# Refining a nanobody against a nuclease-related domain, one mutant at a time

The target is a nuclease-related domain-containing protein from Abiotrophia, and the binder is a nanobody. Every structure and every outcome described here is computed, not measured, and whether any of these designs really binds is unknown.

Target sequence: MMRAASLDLAFLRLLKERYVLSDDESMRLSRLEKGYAGECRLDASIEMFGLGAFLLKDLWITEGKLPSTGCQIDAILAVNNQLVIIECKDFSGRFSYSPYHSKLNGYPYDNDLQGQAQRQRQYIRRFLQSKGLAPMPIKALVVFINPDIVLENRPGNFLTLADWQEFLARLSSCQPQAISPEYWQVLRACQYQNPYRPRSLSSVE

Starting nanobody: QVQLQESGGGLVQAGGSLRLSCAVSGITFSENSYYWYRQAPGKQRELVAIIQEGGTTNYADSAKGRFTISRDNTKNTVYLQMDNLKPEDTAVYYCNAVREGEAYWGQGTQVTVSS

Backbone model:
Amino acid sequence: MMRAASLDLAFLRLLKERYVLSDDESMRLSRLEKGYAGECRLDASIEMFGLGAFLLKDLWITEGKLPSTGCQIDAILAVNNQLVIIECKDFSGRFSYSPYHSKLNGYPYDNDLQGQAQRQRQYIRRFLQSKGLAPMPIKALVVFINPDIVLENRPGNFLTLADWQEFLARLSSCQPQAISPEYWQVLRACQYQNPYRPRSLSSVE
Amino acid sequence: QVQLQESGGGLVQAGGSLRLSCAVSGITFSENSYYWYRQAPGKQRELVAIIQEGGTTNYADSAKGRFTISRDNTKNTVYLQMDNLKPEDTAVYYCNAVREGEAYWGQGTQVTVSS
Repeated sequence: MMRAASLDLAFLRLLKERYVLSDDESMRLSRLEKGYAGECRLDASIEMFGLGAFLLKDLWITEGKLPSTGCQIDAILAVNNQLVIIECKDFSGRFSYSPYHSKLNGYPYDNDLQGQAQRQRQYIRRFLQSKGLAPMPIKALVVFINPDIVLENRPGNFLTLADWQEFLARLSSCQPQAISPEYWQVLRACQYQNPYRPRSLSSVE
Repeated sequence: QVQLQESGGGLVQAGGSLRLSCAVSGITFSENSYYWYRQAPGKQRELVAIIQEGGTTNYADSAKGRFTISRDNTKNTVYLQMDNLKPEDTAVYYCNAVREGEAYWGQGTQVTVSS
């Protein structure tokens, strides 16, 4: 089943049907469409290897504090007594990794993708502990789904499409098994369409 | 060293059929999985069909029931039989293999389906 569009993407799609979008709105829509399309291709690859039953999409994890302090995760494959956290990027050209000085096609790229991946991994570990669940192996992968990307100085958890295909082929070849239902249920409860939602100002007139 | 070469594309009317071929050299053919991708103008390359080393096949929803991937180990060739073609199948079709983390792609073959 196809991943649902976020509320922001759905809203901008509706606006485009009725109005001329501003430059900022058009740029934002373009970024959201590209990200959504890349995530759908990631999902399709997982389905093509028969692993769809183990896939959780669009998770919002909080540690019981404010909703705005949560951690967004594109996908988790929960299979063979492990969790595989997946961040999907649809970059083409050349990506050079450095903790503070990554570049995409020669231009500075501000996000520390490896730091983000490790923070997501730690967030999930702590979340499971807060639910009283025993430790489980957790991998964090950054998957570059576009076949036209070249990666330089990459960490071992940065996968090209070729690496990703081999990873999925290996998982699918060995009778993949679901994780324990108690872990699955806790994680499934974190699947949100979009943590952003319209707020009612009920406390003031 | 590893080479993939597609052939068999062309122009066909809707409802027609084509068979694509992918000749493989430079690797042990029988020990690899093979993939067909396609790319329509302005779109990203998408996976259409898989044939694994052991012969297991899988298809994108858009291809199920119409496309058949197969392999001939004596000719070192992968095939994609495409039946009941639709205009939305118009794309460049690419054969793909992966070995030891390296991706190999053919040059692509154009399939054009007229209405």

Residues are numbered sequentially along each chain as shown, not by an antibody numbering scheme.

In the starting model, the nanobody sits on a helical face of the target with a nearby loop at its edge. Its CDR2 covers one end: I50 packs on target M48 and F49, while the side chain of N58 hydrogen-bonds to the backbone of M48 and packs against that residue. CDR3 covers the other end: N96 hydrogen-bonds to target Q165, V98 packs on A162 and E166, and the backbones of E100 and G101 hydrogen-bond to E166. Between them, binder Y35 packs on F49 and Q165, and Y37 packs on L161 and hydrogen-bonds to Q165. Framework residues Q44, R45 and L47 add contacts with target R41, N146, P147 and M48.

Each mutant below is built on the baseline, the best design so far, and is compared with it.

## Mutant 1: E31S and Y34M

The paired CDR1 mutations E31S and Y34M are predicted to be tolerated, with binding essentially unchanged, so the baseline stays. Neither E31 nor Y34 has a steady contact with the target, and neither S31 nor M34 gains one. The likely reason is simply that both positions lie outside the working interface.

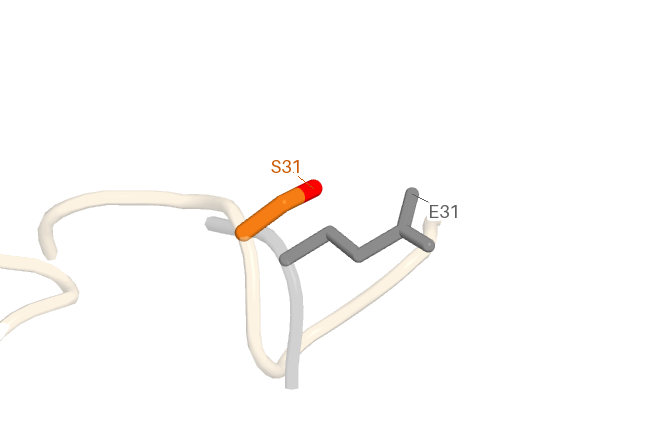
E31S in CDR1, with the old side chain in gray and the new one in orange; no target residue is close enough to be drawn. Each close-up shows one of several predicted models, with close polar atoms joined by dashes; the discussion ignores those that don't recur across predictions.

## Mutant 2: N96D and G101L

Together, the CDR3 mutations N96D and G101L are predicted to be severely damaging, and the baseline is kept. Before the change, N96 hydrogen-bonds to target Q165 and the backbone of G101 hydrogen-bonds to E166. Afterward the model finds no reliable placement, so the new contacts cannot be read. D96 brings a negative charge to a surface that includes acidic D163 and E166, which may contribute, but the pair does not show which mutation does the harm.

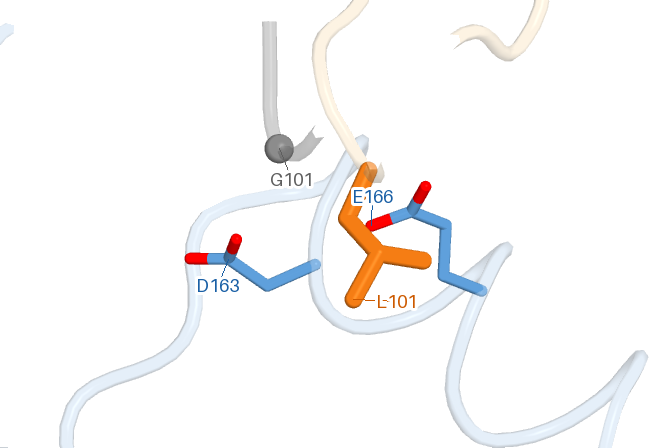
G101L laid onto the earlier design's pose, near target D163 and E166.

## Mutant 3: N58L

The single CDR2 mutation N58L sharply diminishes predicted binding, and the baseline stands. N58 uses its side chain to hydrogen-bond to the backbone of target M48, and also packs on that residue. Leucine is greasy and cannot form such a bond, which probably explains much of the loss. The mutant's own pose is too uncertain to show what replaces it.

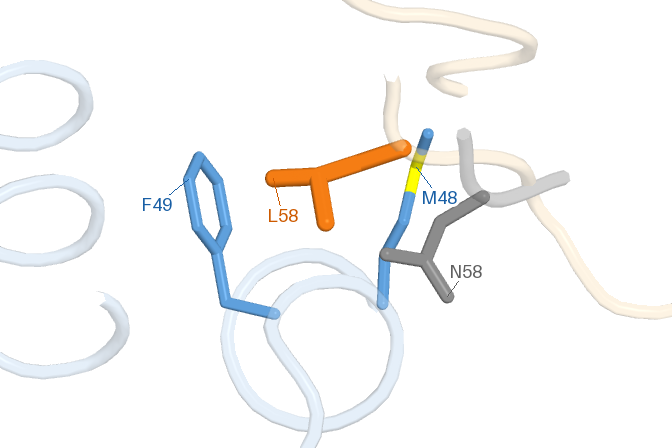
N58L in CDR2, near target M48 and F49.

## Mutant 4: S33N

With S33N in CDR1, predicted affinity increases, and this mutant becomes the new baseline. S33 has no steady partner on the target, whereas N33 just reaches A169. Asparagine is larger than serine, which may be what lets it approach the helix, though so light a contact is only a partial explanation.

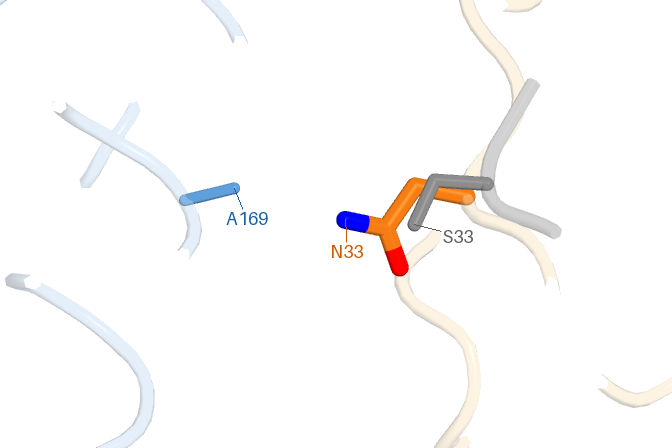
S33N in CDR1, near target A169.

## Mutant 5: Q52K and V98I

Q52K in CDR2 and V98I in CDR3, made together, leave predicted binding far weaker, so the S33N baseline remains. Q52 lies lightly against target F49 and S172; K52 instead hydrogen-bonds to S172. V98 packs on A162, Q165 and E166, and I98 keeps the first two but loses E166. One contact gained and one lost do not account for so large a drop, and the two mutations cannot be separated.

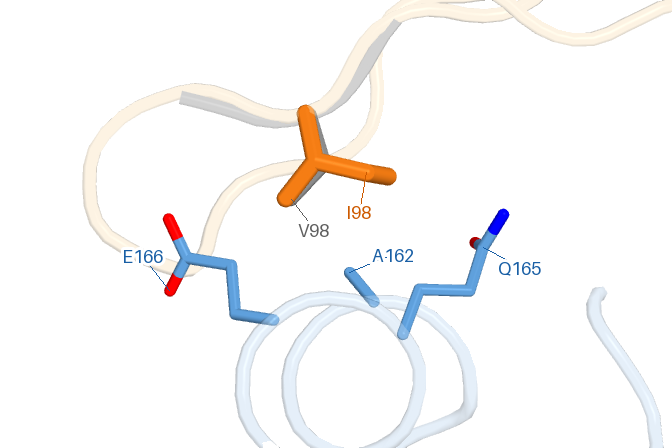
V98I in CDR3, near target A162, Q165 and E166.

## Mutant 6: N58L on the new baseline

N58L, now tried alongside N33, is again predicted to be highly damaging, and the baseline does not move. The starting contacts at this position are the same: a side-chain hydrogen bond to the backbone of target M48, plus packing on M48. Once more the modelled pose is unreliable. The inference from mutant 3 still holds, that a nonpolar side chain cannot replace asparagine's hydrogen bond.

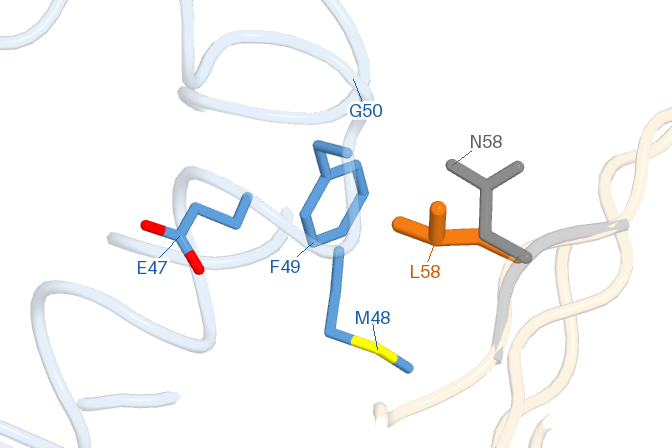
N58L laid onto the earlier design's pose, near target E47, M48, F49 and G50.

## Mutant 7: I50R and R99N

The modelled interaction gets much weaker with I50R in CDR2 and R99N in CDR3, and the baseline is retained. I50 packs on target M48 and F49, two nonpolar side chains, while R99 lightly touches E166. Placing a charged arginine against that greasy patch is a plausible cause, but R99N also removes a positive charge near an acidic residue. No dependable pose emerges to separate the two.

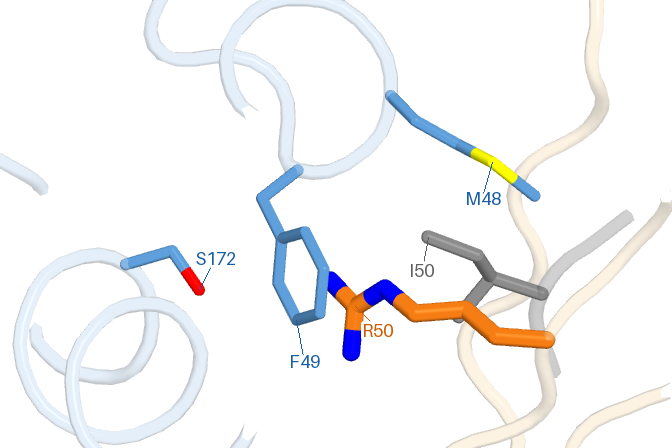
I50R in CDR2, near target M48, F49 and S172.

## Mutant 8: N58H and N96G

N58H in CDR2 combined with N96G in CDR3 is predicted to diminish binding severely; the baseline holds. Both original asparagines hydrogen-bond to the target, N58 to the backbone of M48 and N96 to Q165. Glycine has no side chain with which to make the second bond, a likely part of the loss. How much H58 contributes is unclear, because the model gives no trustworthy pose.

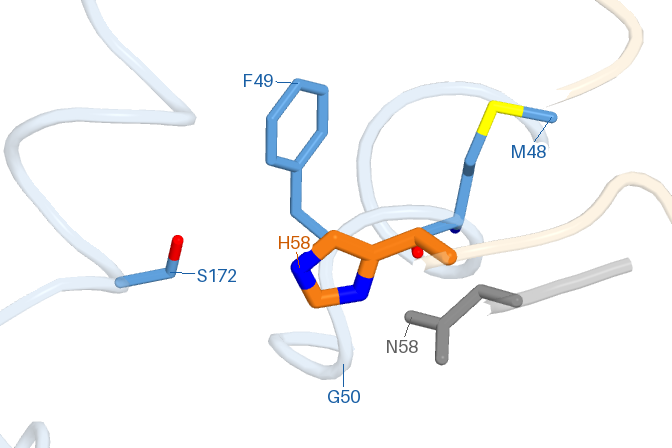
N58H in CDR2, near target M48, F49, G50 and S172.

## Mutant 9: Y59F and G101Q

Predicted binding is weaker with Y59F in CDR2 and G101Q in CDR3, a clear loss though not a collapse, and the baseline stays in place. The listed contacts hardly change: residue 59 still grazes target M48, and the backbone of residue 101 still hydrogen-bonds to E166. The contacts therefore do not explain the loss, nor do they assign it to either mutation.

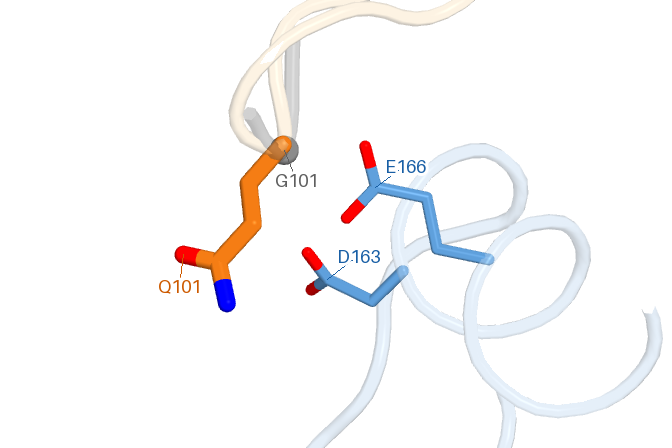
G101Q in CDR3, near target D163 and E166.

## Mutant 10: I50V and Y59L

The CDR2 pair I50V and Y59L is predicted to be tolerated, leaving affinity about level and the baseline unchanged. V50 still packs on target F49 but no longer on M48, while L59 touches M48 as lightly as Y59 does. Valine is smaller than isoleucine but equally nonpolar, which may be why the patch accepts it.

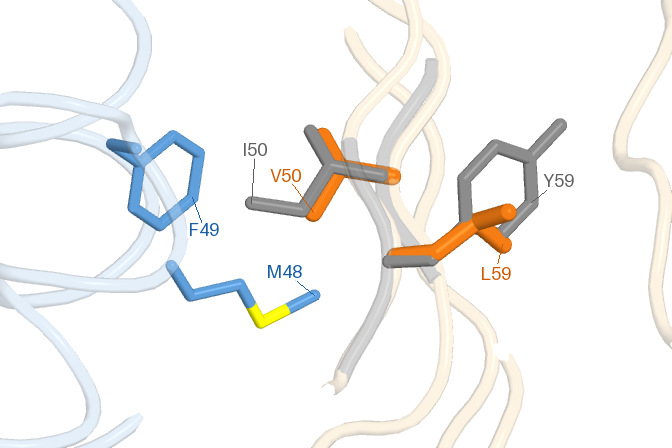
I50V and Y59L, with the old binder laid onto the new pose, near target M48 and F49.

## Mutant 11: I50R and Y59N

I50R returns, this time with Y59N, and the pair is predicted to be strongly damaging; the baseline is untouched. I50 loses its modelled packing on target M48 and F49, and Y59 its slight contact with M48, as no credible pose is found. A charged side chain facing a nonpolar patch again fits the result, though I50R has yet to be tested alone.

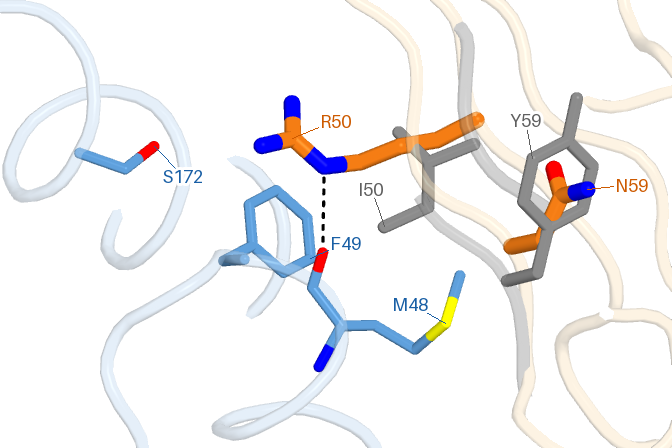
I50R and Y59N in CDR2, near target M48, F49 and S172.

## Mutant 12: R99K and E102K

Two CDR3 mutations, R99K and E102K, are jointly predicted to be advantageous, and the mutant becomes the new baseline. The contacts look the same before and after: residue 99 brushes target E166, and residue 102 brushes A162. What changes is charge. R99K keeps a positive charge, while E102K swaps negative for positive near a surface containing D163 and E166, which may favor binding.

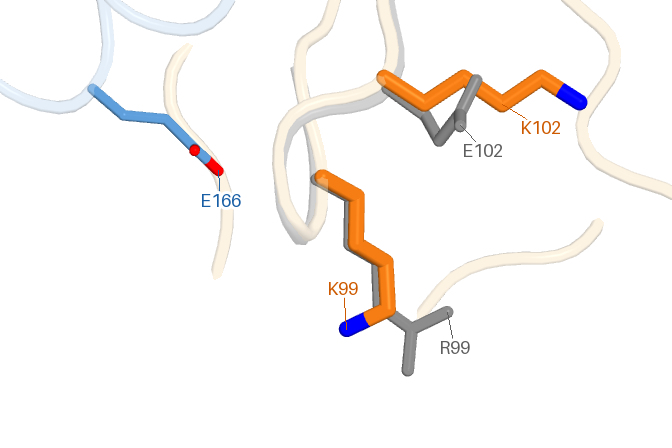
R99K and E102K in CDR3, near target E166.

## Mutant 13: K102M

K102M alone makes predicted binding much weaker, so the baseline keeps its lysine. M102 touches target A162 just as lightly as K102 does, so the contacts show no reason for the drop. Methionine does remove the positive charge, and the result is consistent with that charge being useful here.

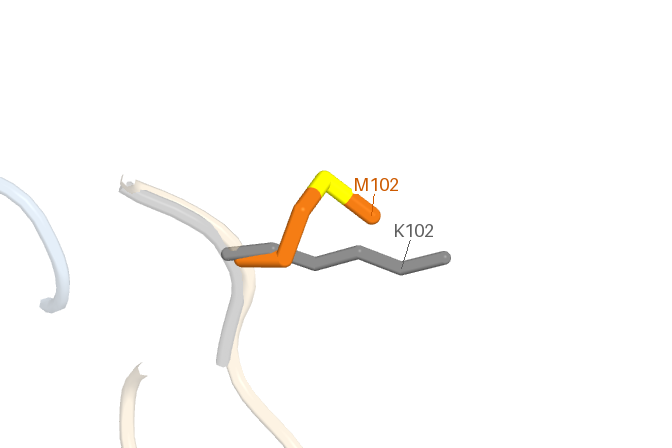
K102M in CDR3; no target residue is close enough to be drawn.

## Mutant 14: Y59G and A103M

Y59G in CDR2 and A103M in CDR3 are together predicted to boost binding, and they carry forward into the new baseline. A103 only skims target A162, whereas M103 packs on L161, A162 and Q165. Its longer nonpolar side chain probably helps, even though the backbone hydrogen bond from E100 to E166 disappears. G59 still lightly touches M48, and its share of the gain is unknown.

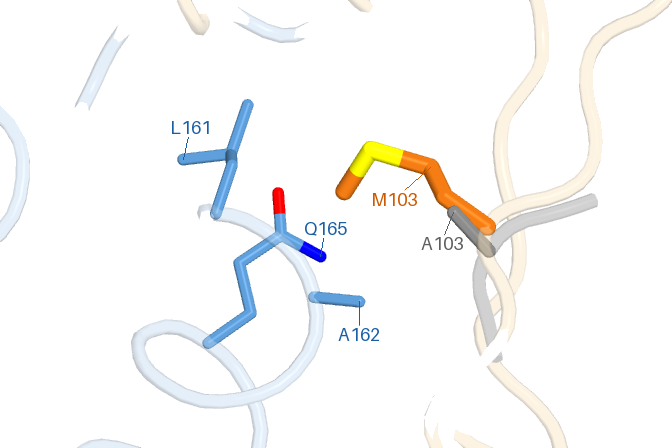
A103M in CDR3, near target L161, A162 and Q165.

## Mutant 15: I50Y

The lone CDR2 mutation I50Y is predicted to be very damaging, and the baseline remains as it was. Y50 still packs on target M48 and F49, and binder Y35 even gains a hydrogen bond to E166, but N58 loses its packing on M48. Tyrosine's greater bulk may disturb this neighborhood, though the contacts only partly explain so large a fall.

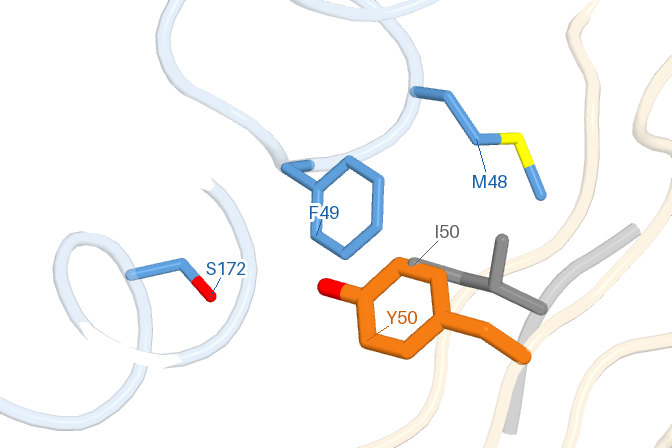
I50Y in CDR2, near target M48, F49 and S172.

## The best design

The overall best is mutant 14, which carries S33N, Y59G, R99K, E102K and A103M. Its predicted binding is far stronger than that of the starting design, and its modelled interface is confident.

Final nanobody: QVQLQESGGGLVQAGGSLRLSCAVSGITFSENNYYWYRQAPGKQRELVAIIQEGGTTNGADSAKGRFTISRDNTKNTVYLQMDNLKPEDTAVYYCNAVKEGKMYWGQGTQVTVSS

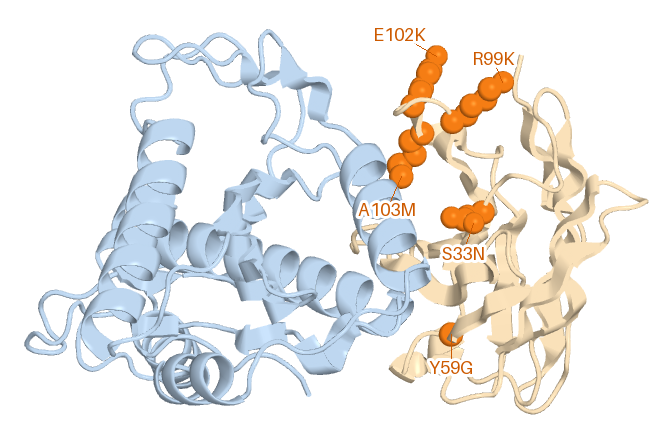
The whole final complex, with the target in pale blue, the binder in pale orange, and the side chains that differ from the start as orange spheres.

## What this target wants from a binder

The predictions favor a nanobody that grips both ends of this surface. At the M48 and F49 end, position 50 wants a modest nonpolar side chain: isoleucine serves, valine is tolerated in a pair, tyrosine is damaging alone, and arginine fails in both pairs that contain it. Position 58 wants asparagine, whose side chain bonds to the backbone of M48. Leucine fails there twice on its own, and histidine fails in a pair.

At the helix bearing L161, A162, Q165 and E166, the predictions favor keeping N96 for its hydrogen bond to Q165, although its replacements were tested only in pairs. Glycine at 101 also looks worth keeping, with the same doubt. Position 102 favors lysine over methionine, and a long nonpolar side chain at 103 appears to add useful packing. V98 is best left alone until V98I is tested without Q52K.

Position 59 seems more permissive, since leucine and glycine both appear in mutants that hold level or improve, but its effect is never isolated. At position 33, asparagine is favored over serine. The main things to avoid are charge or excess bulk at 50, loss of the hydrogen-bonding side chain at 58, and loss of the positive charge at 102.